Sequence changes in a minibinder against a serpin domain-containing protein

The target is a serpin domain-containing protein from unclassified Okeania.

Target sequence: MHKSQSNENIFISSISIAVSLSMTYNGAGGKTQEAMAKTLNFQGMSLEEINQANQDLGTLLNILNPEIKLNIANSIWAKKGISFYRSFLQVNQDFYQSQVRKINFNDPESVKIINNWVKDKTEGKIDEIIQKLSPNYVMLLLNAIYFKADWQKEFPEKSTQ

Starting binder: MSVDLQTFGLSLKSILGKFKNKSEYAAVITVLIGEDDDDDLPIEISLPNKPDDDDDDDEVKELLKKLAKKFGKDGDFDFIDKE

Predicted structure:
């Protein structure tokens, strides 16, 4: 279906991309950190500055019109048996309100749990994001965004009371 | 358009304008990170398929594939306590 709404969908997806990659960036080192910083325009910023800015964006979005439903939810699904730095998990919990769960990547029930989380956070609009977790992966980070609003049609020419 | 997201370089007016005519939308971004392989880090960044995908979603999916390749080359992540 071709609609002239392309820039709006890209903008909403850009919020999701920025948040998910910022959470990932908290664990980036070396050349990966450099490449991400250049791509995301984080050069010259500390992790604290970046994470605070993303938290502030979330706060700003929450003060939108009360008739707007906007859910931004984050989660980290970590492979059981691997020791992760607590500071990485904690910063994502603190700044992104990320749920963090350790799961068995070999258990098909883990896939169901992840897909159910997505379905819940997107009000049923997306009910499956994965069918299988490869044993080559150790972490899955998710950002889910759900937006619903009824806009008034004629702001400029009418008094809106 | 691109992933060139400056830390909130977008004005508040522009953000509100982007929501003005949209009634309902959902997206999920997935980042899968693997263990190091010799020269590259397995990483996938994706926008999973959904029933109402459109041309904009396809552009985002292609962009995310390019980012995954860029970030995974000579990749290094500091979230695993290797001892």
């Amino acid at each position: 279906m071709h609609k002239s709404q392309s820039n709006e969908n890209i903008f909403i997806s850009s919020i999701s991309i920025a948040v998910s990659l910022s959470m990932t960036y908290n664990g980036a080192g070396g050349k990966t950190q450099e490449a991400m910083a250049k791509t995301l325009n984080f050069q010259g910023m500390s992790l604290e500055e970046i994470n605070q800015a993303n938290q502030d964006l979330g706060t700003l979005l929450n003060i939108l019109n009360p008739e707007i439903k906007l859910n931004i939810a984050n989660s980290i699904w970590a492979k059981k048996g691997i020791s992760f730095y607590r500071s990485f998990l904690q910063v994502n919990q603190d700044f992104y309100q990320s749920q963090v769960r350790k799961i068995n990547f070999n258990d098909p029930e883990s896939v169901k749990i992840i897909n159910n989380w997505v379905k819940d956070k997107t009000e049923g609009k997306i009910d499956e994001i994965i069918q299988k977790l490869s044993p080559n992966y150790v972490m899955l980070l998710l950002n889910a965004i759900y937006f619903k609003a009824d806009w008034q049609k004629e702001f400029p020419e009418k008094s809106t009371q | 358009m691109s992933v060139d997201l400056q830390t909130f370089g977008l004005s508040l007016k522009s953000i509100l304008g982007k929501f003005k005519n949209k009634s309902e939308y959902a997206a999920v971004i997935t980042v899968l990170i693997g263990e190091d392989d010799d020269d590259d880090l397995p990483i996938e960044i994706s926008l999973p398929n959904k029933p109402d995908d459109d041309d904009d979603d396809d552009e985002v999916k292609e962009l995310l594939k390019k980012l995954a390749k860029k970030f995974g080359k000579d990749g290094d992540f500091d979230f695993i306590d290797k001892e």

All structures and binding outcomes here are computed predictions, unconfirmed by measurement.

The binder bearing p.Phe19Ala/p.Leu32Phe/p.Ile33Trp is predicted to engage the target less tightly than the starting design, which remains the incumbent. Binder Phe19 lies against target Ile12, Phe147 and Trp151, whereas alanine holds no steady contact. In the binder's first strand, Phe32 keeps leucine's partners and Trp33 adds target Thr24. The lost aromatic packing is a plausible cause, but three changes and a shifted pose prevent a firm assignment.

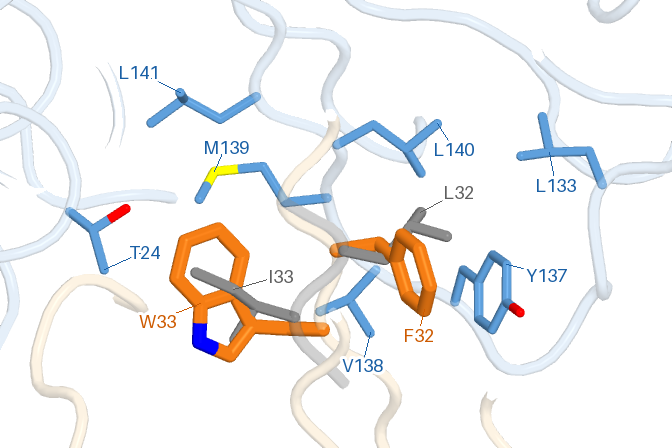
Binder p.Leu32Phe/p.Ile33Trp near target Thr24, Tyr137 and Leu140, with old side chains gray, new ones orange and target residues blue. Only one of the repeated predictions is pictured each time, with dashes for its possible hydrogen bonds; the text counts only contacts that most of the models share.

When it comes to p.Ser23Tyr/p.Leu32Ile/p.Asp76Glu, predicted binding gets better. Binder Ser23 offers only a backbone hydrogen bond to target Ala149. Tyrosine keeps it, rests against target Gln5, Glu8 and Phe147, and hydrogen-bonds to Asn9 and the Glu8 backbone. Binder Ile32 retains the same neighbors, while Glu76 adds a bond to the backbone of target Lys31. Tyrosine's large ring and polar tip may explain the gain, though no variant isolates it. All three changes carry forward.

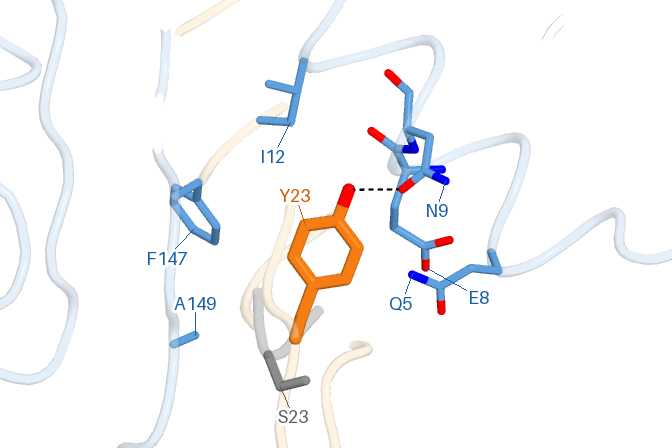
Binder p.Ser23Tyr among target Gln5, Glu8, Asn9 and Phe147.

Entry for p.Phe19Trp/p.Glu24Tyr/p.Thr30Phe: relative to the incumbent, modelled binding deteriorates sharply. Binder Trp19 loses phenylalanine's contacts with target Glu8, Phe147 and Ala149. Binder Tyr24 gives up a hydrogen bond to target Tyr146 and removes a negative charge beside target Lys125 and Lys148. Binder Phe30 reaches additional hydrophobic residues, target Ile130 and Leu140, apparently without compensating. The incumbent stays.

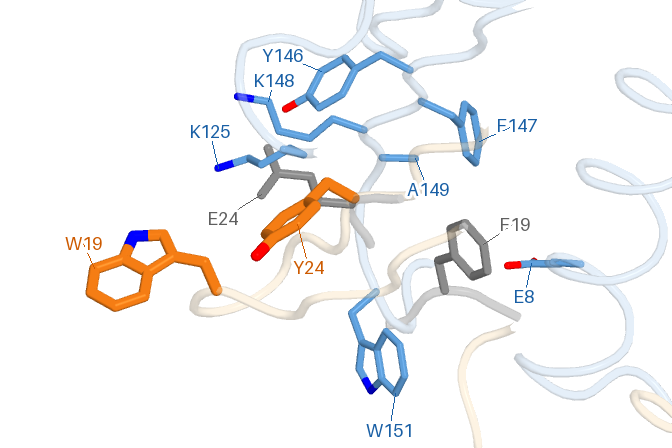
Binder p.Phe19Trp/p.Glu24Tyr with target Glu8, Lys125, Tyr146 and Phe147.

The binder bearing p.Phe77Met is expected to engage the target more tightly than the incumbent does. In this binder loop, phenylalanine touches target Thr24, Ala28 and Thr32, while methionine lies over Gly27 and Ala28. Nearby, binder Phe79 gains target Val138. A flexible side chain may fit these small residues more easily than a rigid ring. The change is kept.

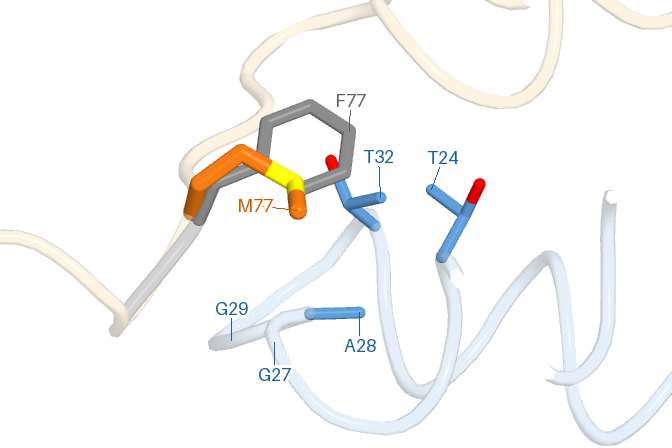
Binder p.Phe77Met beside target Thr24, Gly27, Ala28 and Thr32.

With p.Lys22Glu, predicted binding stays about where it was. Both side chains sit against target Asp150. Glutamate brings like charges together, yet the binder loop seems to tolerate this, perhaps because solvent screens them. The incumbent keeps lysine.

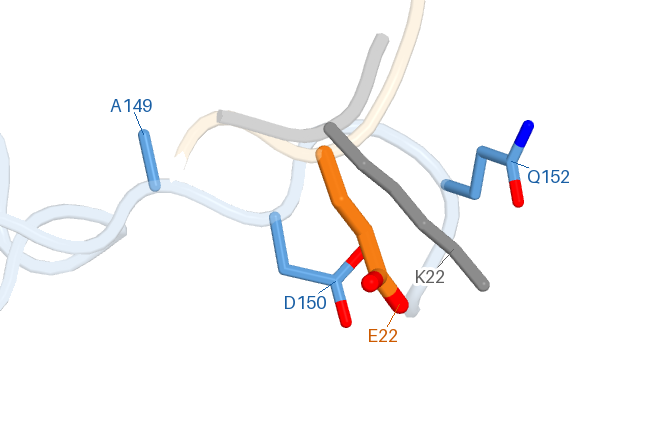
Binder p.Lys22Glu near target Ala149, Asp150 and Gln152.

Entry for p.Lys22Ala/p.Val28Asn/p.Phe79Leu: computed binding deteriorates against the incumbent. Binder Ala22 only grazes target Asp150. Binder Val28 fills a hydrophobic patch of target Val118, Ile126, Ile129 and Ala144; asparagine keeps only Ile129, although it bonds to the target's Asn143 backbone. Binder Leu79 loses the ring's contacts with target Gly27 and Val138. Reduced nonpolar packing at either site could be responsible, and none of the changes is retained.

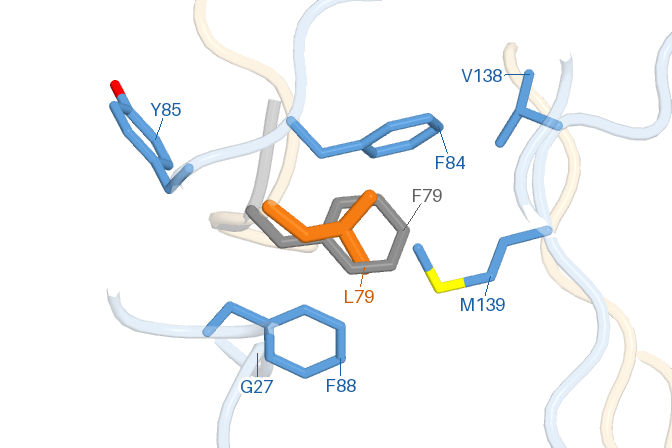
Binder p.Phe79Leu among target Gly27, Phe84, Phe88, Val138 and Met139.

The binder bearing p.Leu5Pro/p.Ile80Glu/p.Asp81Gly is predicted to engage the target far less tightly than the incumbent does. Proline loses leucine's contact with target Asp56 and may disturb the binder's first helix. Binder Ile80 nestles against target Ile82 and Phe84, an oily surface poorly suited to glutamate, which only skims the target. Binder Gly81 preserves the backbone bond to target Ser83 but loses the packing against Ser83 and Tyr85. Any of these could contribute, and the variant is dropped.

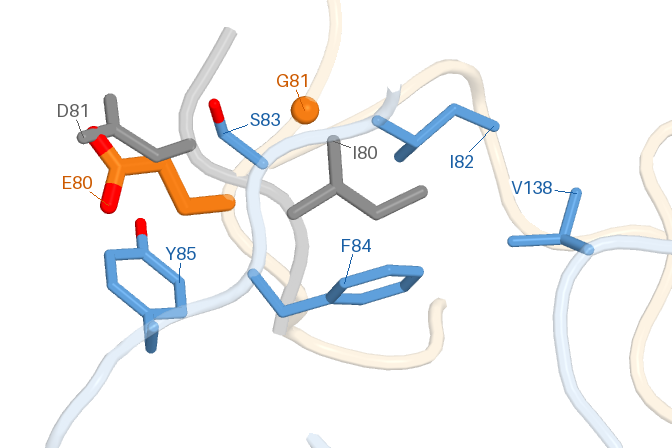
Binder p.Ile80Glu/p.Asp81Gly alongside target Ile82, Ser83, Phe84 and Tyr85.

When it comes to p.Phe71Ile, modelled binding gets much worse. From the binder's second helix, phenylalanine contacts target Leu21, Ala35, Met36 and Thr39. Isoleucine no longer reaches Ala35, and the backbone hydrogen bond to target Thr32 disappears. This lone change suggests that the site needs the ring's reach and shape as well as hydrophobicity. The binder keeps Phe71.

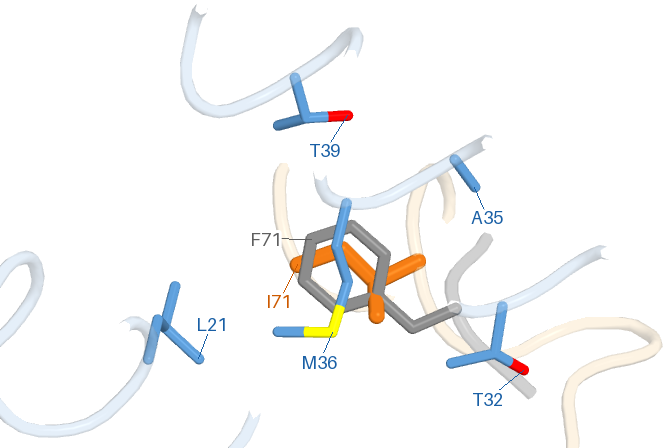
Binder p.Phe71Ile against target Leu21, Thr32, Ala35, Met36 and Thr39.

Entry for p.Asn21Thr: predicted binding persists essentially unchanged. Threonine loses a contact with target Gln152 but preserves the binder loop's backbone bond to target Trp151, which presumably depends little on the side chain. The incumbent stands.

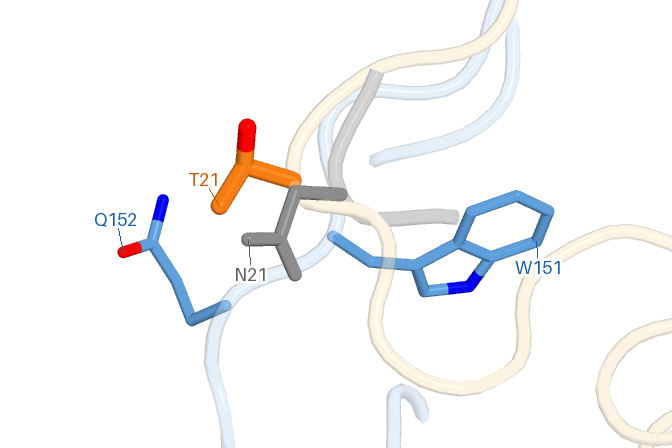
Binder p.Asn21Thr beside target Trp151 and Gln152.

The binder bearing p.Lys20Asp is computed to engage the target much less tightly than the incumbent does. Lysine in this binder loop touches target Gln5, while aspartate finds no lasting partner. The pose shifts, and binder Leu12 and Ile15 lose target Phe11. The shorter, oppositely charged side chain may reorganize the loop, but the local contact alone hardly explains so large an effect. Lysine stays.

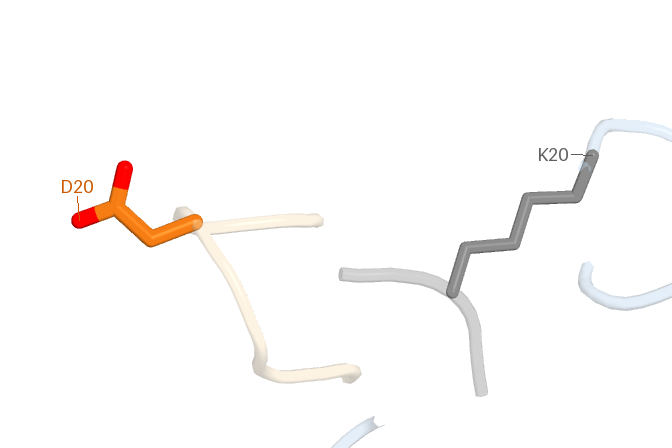
Binder p.Lys20Asp, with the old binder laid onto the new pose and no target residue close enough to draw.

With p.Pro48Lys, predicted binding gets better. Both residues contact target Ile126 and Ile129 from the binder's second strand, and binder Lys50 now touches target Lys125. The contacts explain little; possibly lysine suits a strand better than proline while its aliphatic stem preserves the packing. This variant becomes the incumbent.

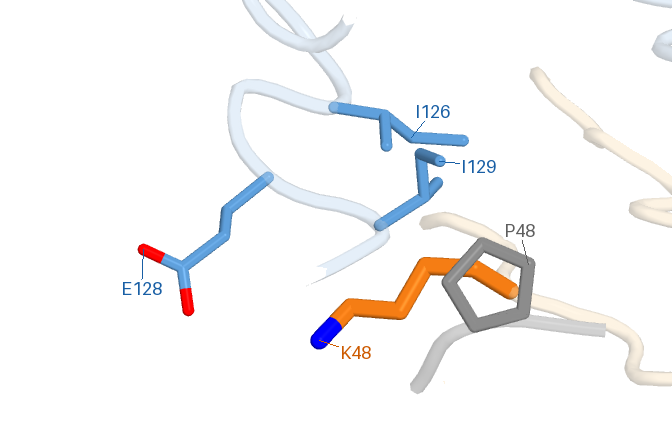
Binder p.Pro48Lys near target Ile126, Glu128 and Ile129.

Entry for p.Phe8His/p.Ala26Ile/p.Leu64Tyr: relative to the incumbent, expected binding deteriorates severely. Binder Phe8 contacts target Phe11 and Leu57, and binder Leu64 contacts target Ile17; neither of their more polar replacements holds a steady contact. Binder Ile26 adds target Tyr146 to alanine's partners but may crowd the strand. Lost hydrophobic contacts from both binder helices offer a likely explanation, though the effects cannot be separated. The variant is set aside.

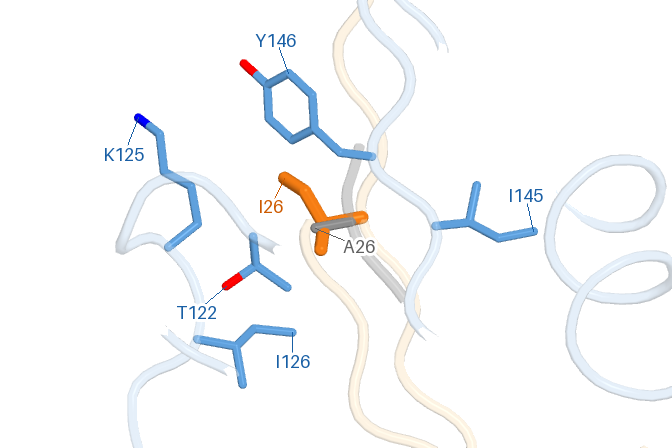
Binder p.Ala26Ile among target Thr122, Lys125, Ile126 and Tyr146.

The binder bearing p.Asn21Glu is predicted to engage the target about as tightly as the incumbent does. Either residue merely brushes target Ala149 and Trp151. As with threonine, the side chain appears to matter little here, and asparagine remains.

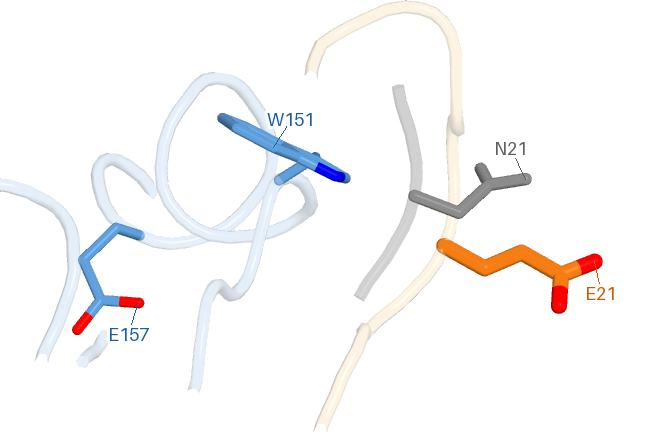
Binder p.Asn21Glu near target Trp151 and Glu157.

When it comes to p.Gly17Glu, computed binding stays roughly where it was. In the binder's first helix, glycine scarcely reaches target Trp151. Glutamate contacts target Asn65, Ile68 and Trp151 and bonds to the Asn65 backbone. Binder Phe19 meanwhile loses target Trp151, which may offset the gain. The change is not adopted.

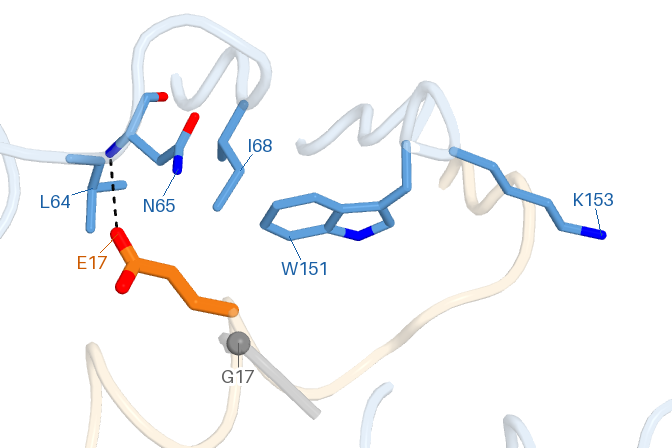
Binder p.Gly17Glu with target Asn65, Ile68 and Trp151.

Entry for p.Val3Leu: modelled binding persists about unchanged. Neither side chain, near the start of the binder's first helix, maintains contact with the target, which probably explains the indifference. The incumbent stays.

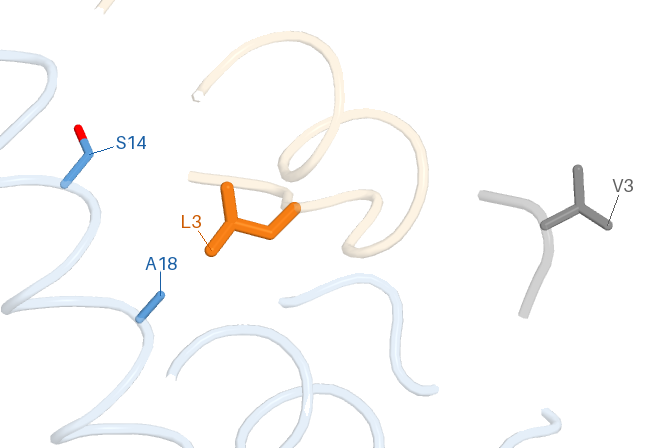
Binder p.Val3Leu near target Ser14 and Ala18, with the old binder laid onto the new pose.

The best design overall carries p.Ser23Tyr/p.Leu32Ile/p.Pro48Lys/p.Asp76Glu/p.Phe77Met. It is predicted to bind far better than the start, with a confidently modelled interface.

Final binder: MSVDLQTFGLSLKSILGKFKNKYEYAAVITVIIGEDDDDDLPIEISLKNKPDDDDDDDEVKELLKKLAKKFGKDGEMDFIDKE

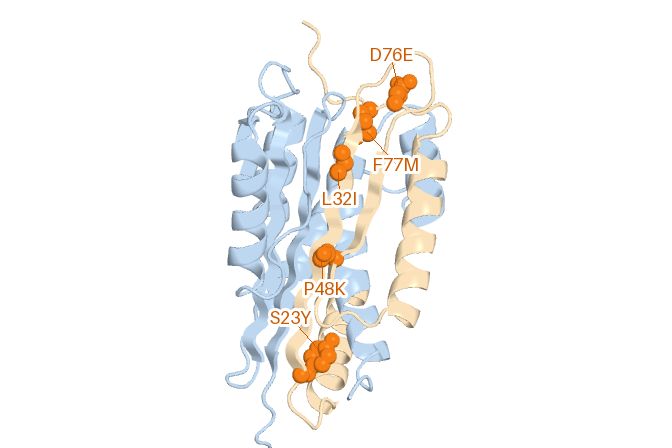
The whole final complex, with the target pale blue, the binder pale orange and side chains that differ from the start as orange spheres.

The predictions favor a binder whose strand at positions 23 to 33 pairs through its backbone with the target between Val138 and Ala149. Along that binder strand they favor tyrosine at 23, an acidic hydrogen-bonding residue at 24, and compact nonpolar residues at 26 and 28, although these preferences all come from combined changes. Single changes support a phenylalanine ring at binder position 71, flexible methionine at 77, and lysine at 20 and 48.

Less directly, the predictions favor keeping binder Phe8, Phe19, Leu64, Phe79 and Ile80 against the target's hydrophobic patches. They argue against shrinking these side chains or making them polar, against tryptophan at 19 or aspartate at 20, and against proline in the first helix or second strand. Binder positions 3, 17, 21 and 22 tolerate the single changes tried, but none offers a predicted gain, even where new contacts form.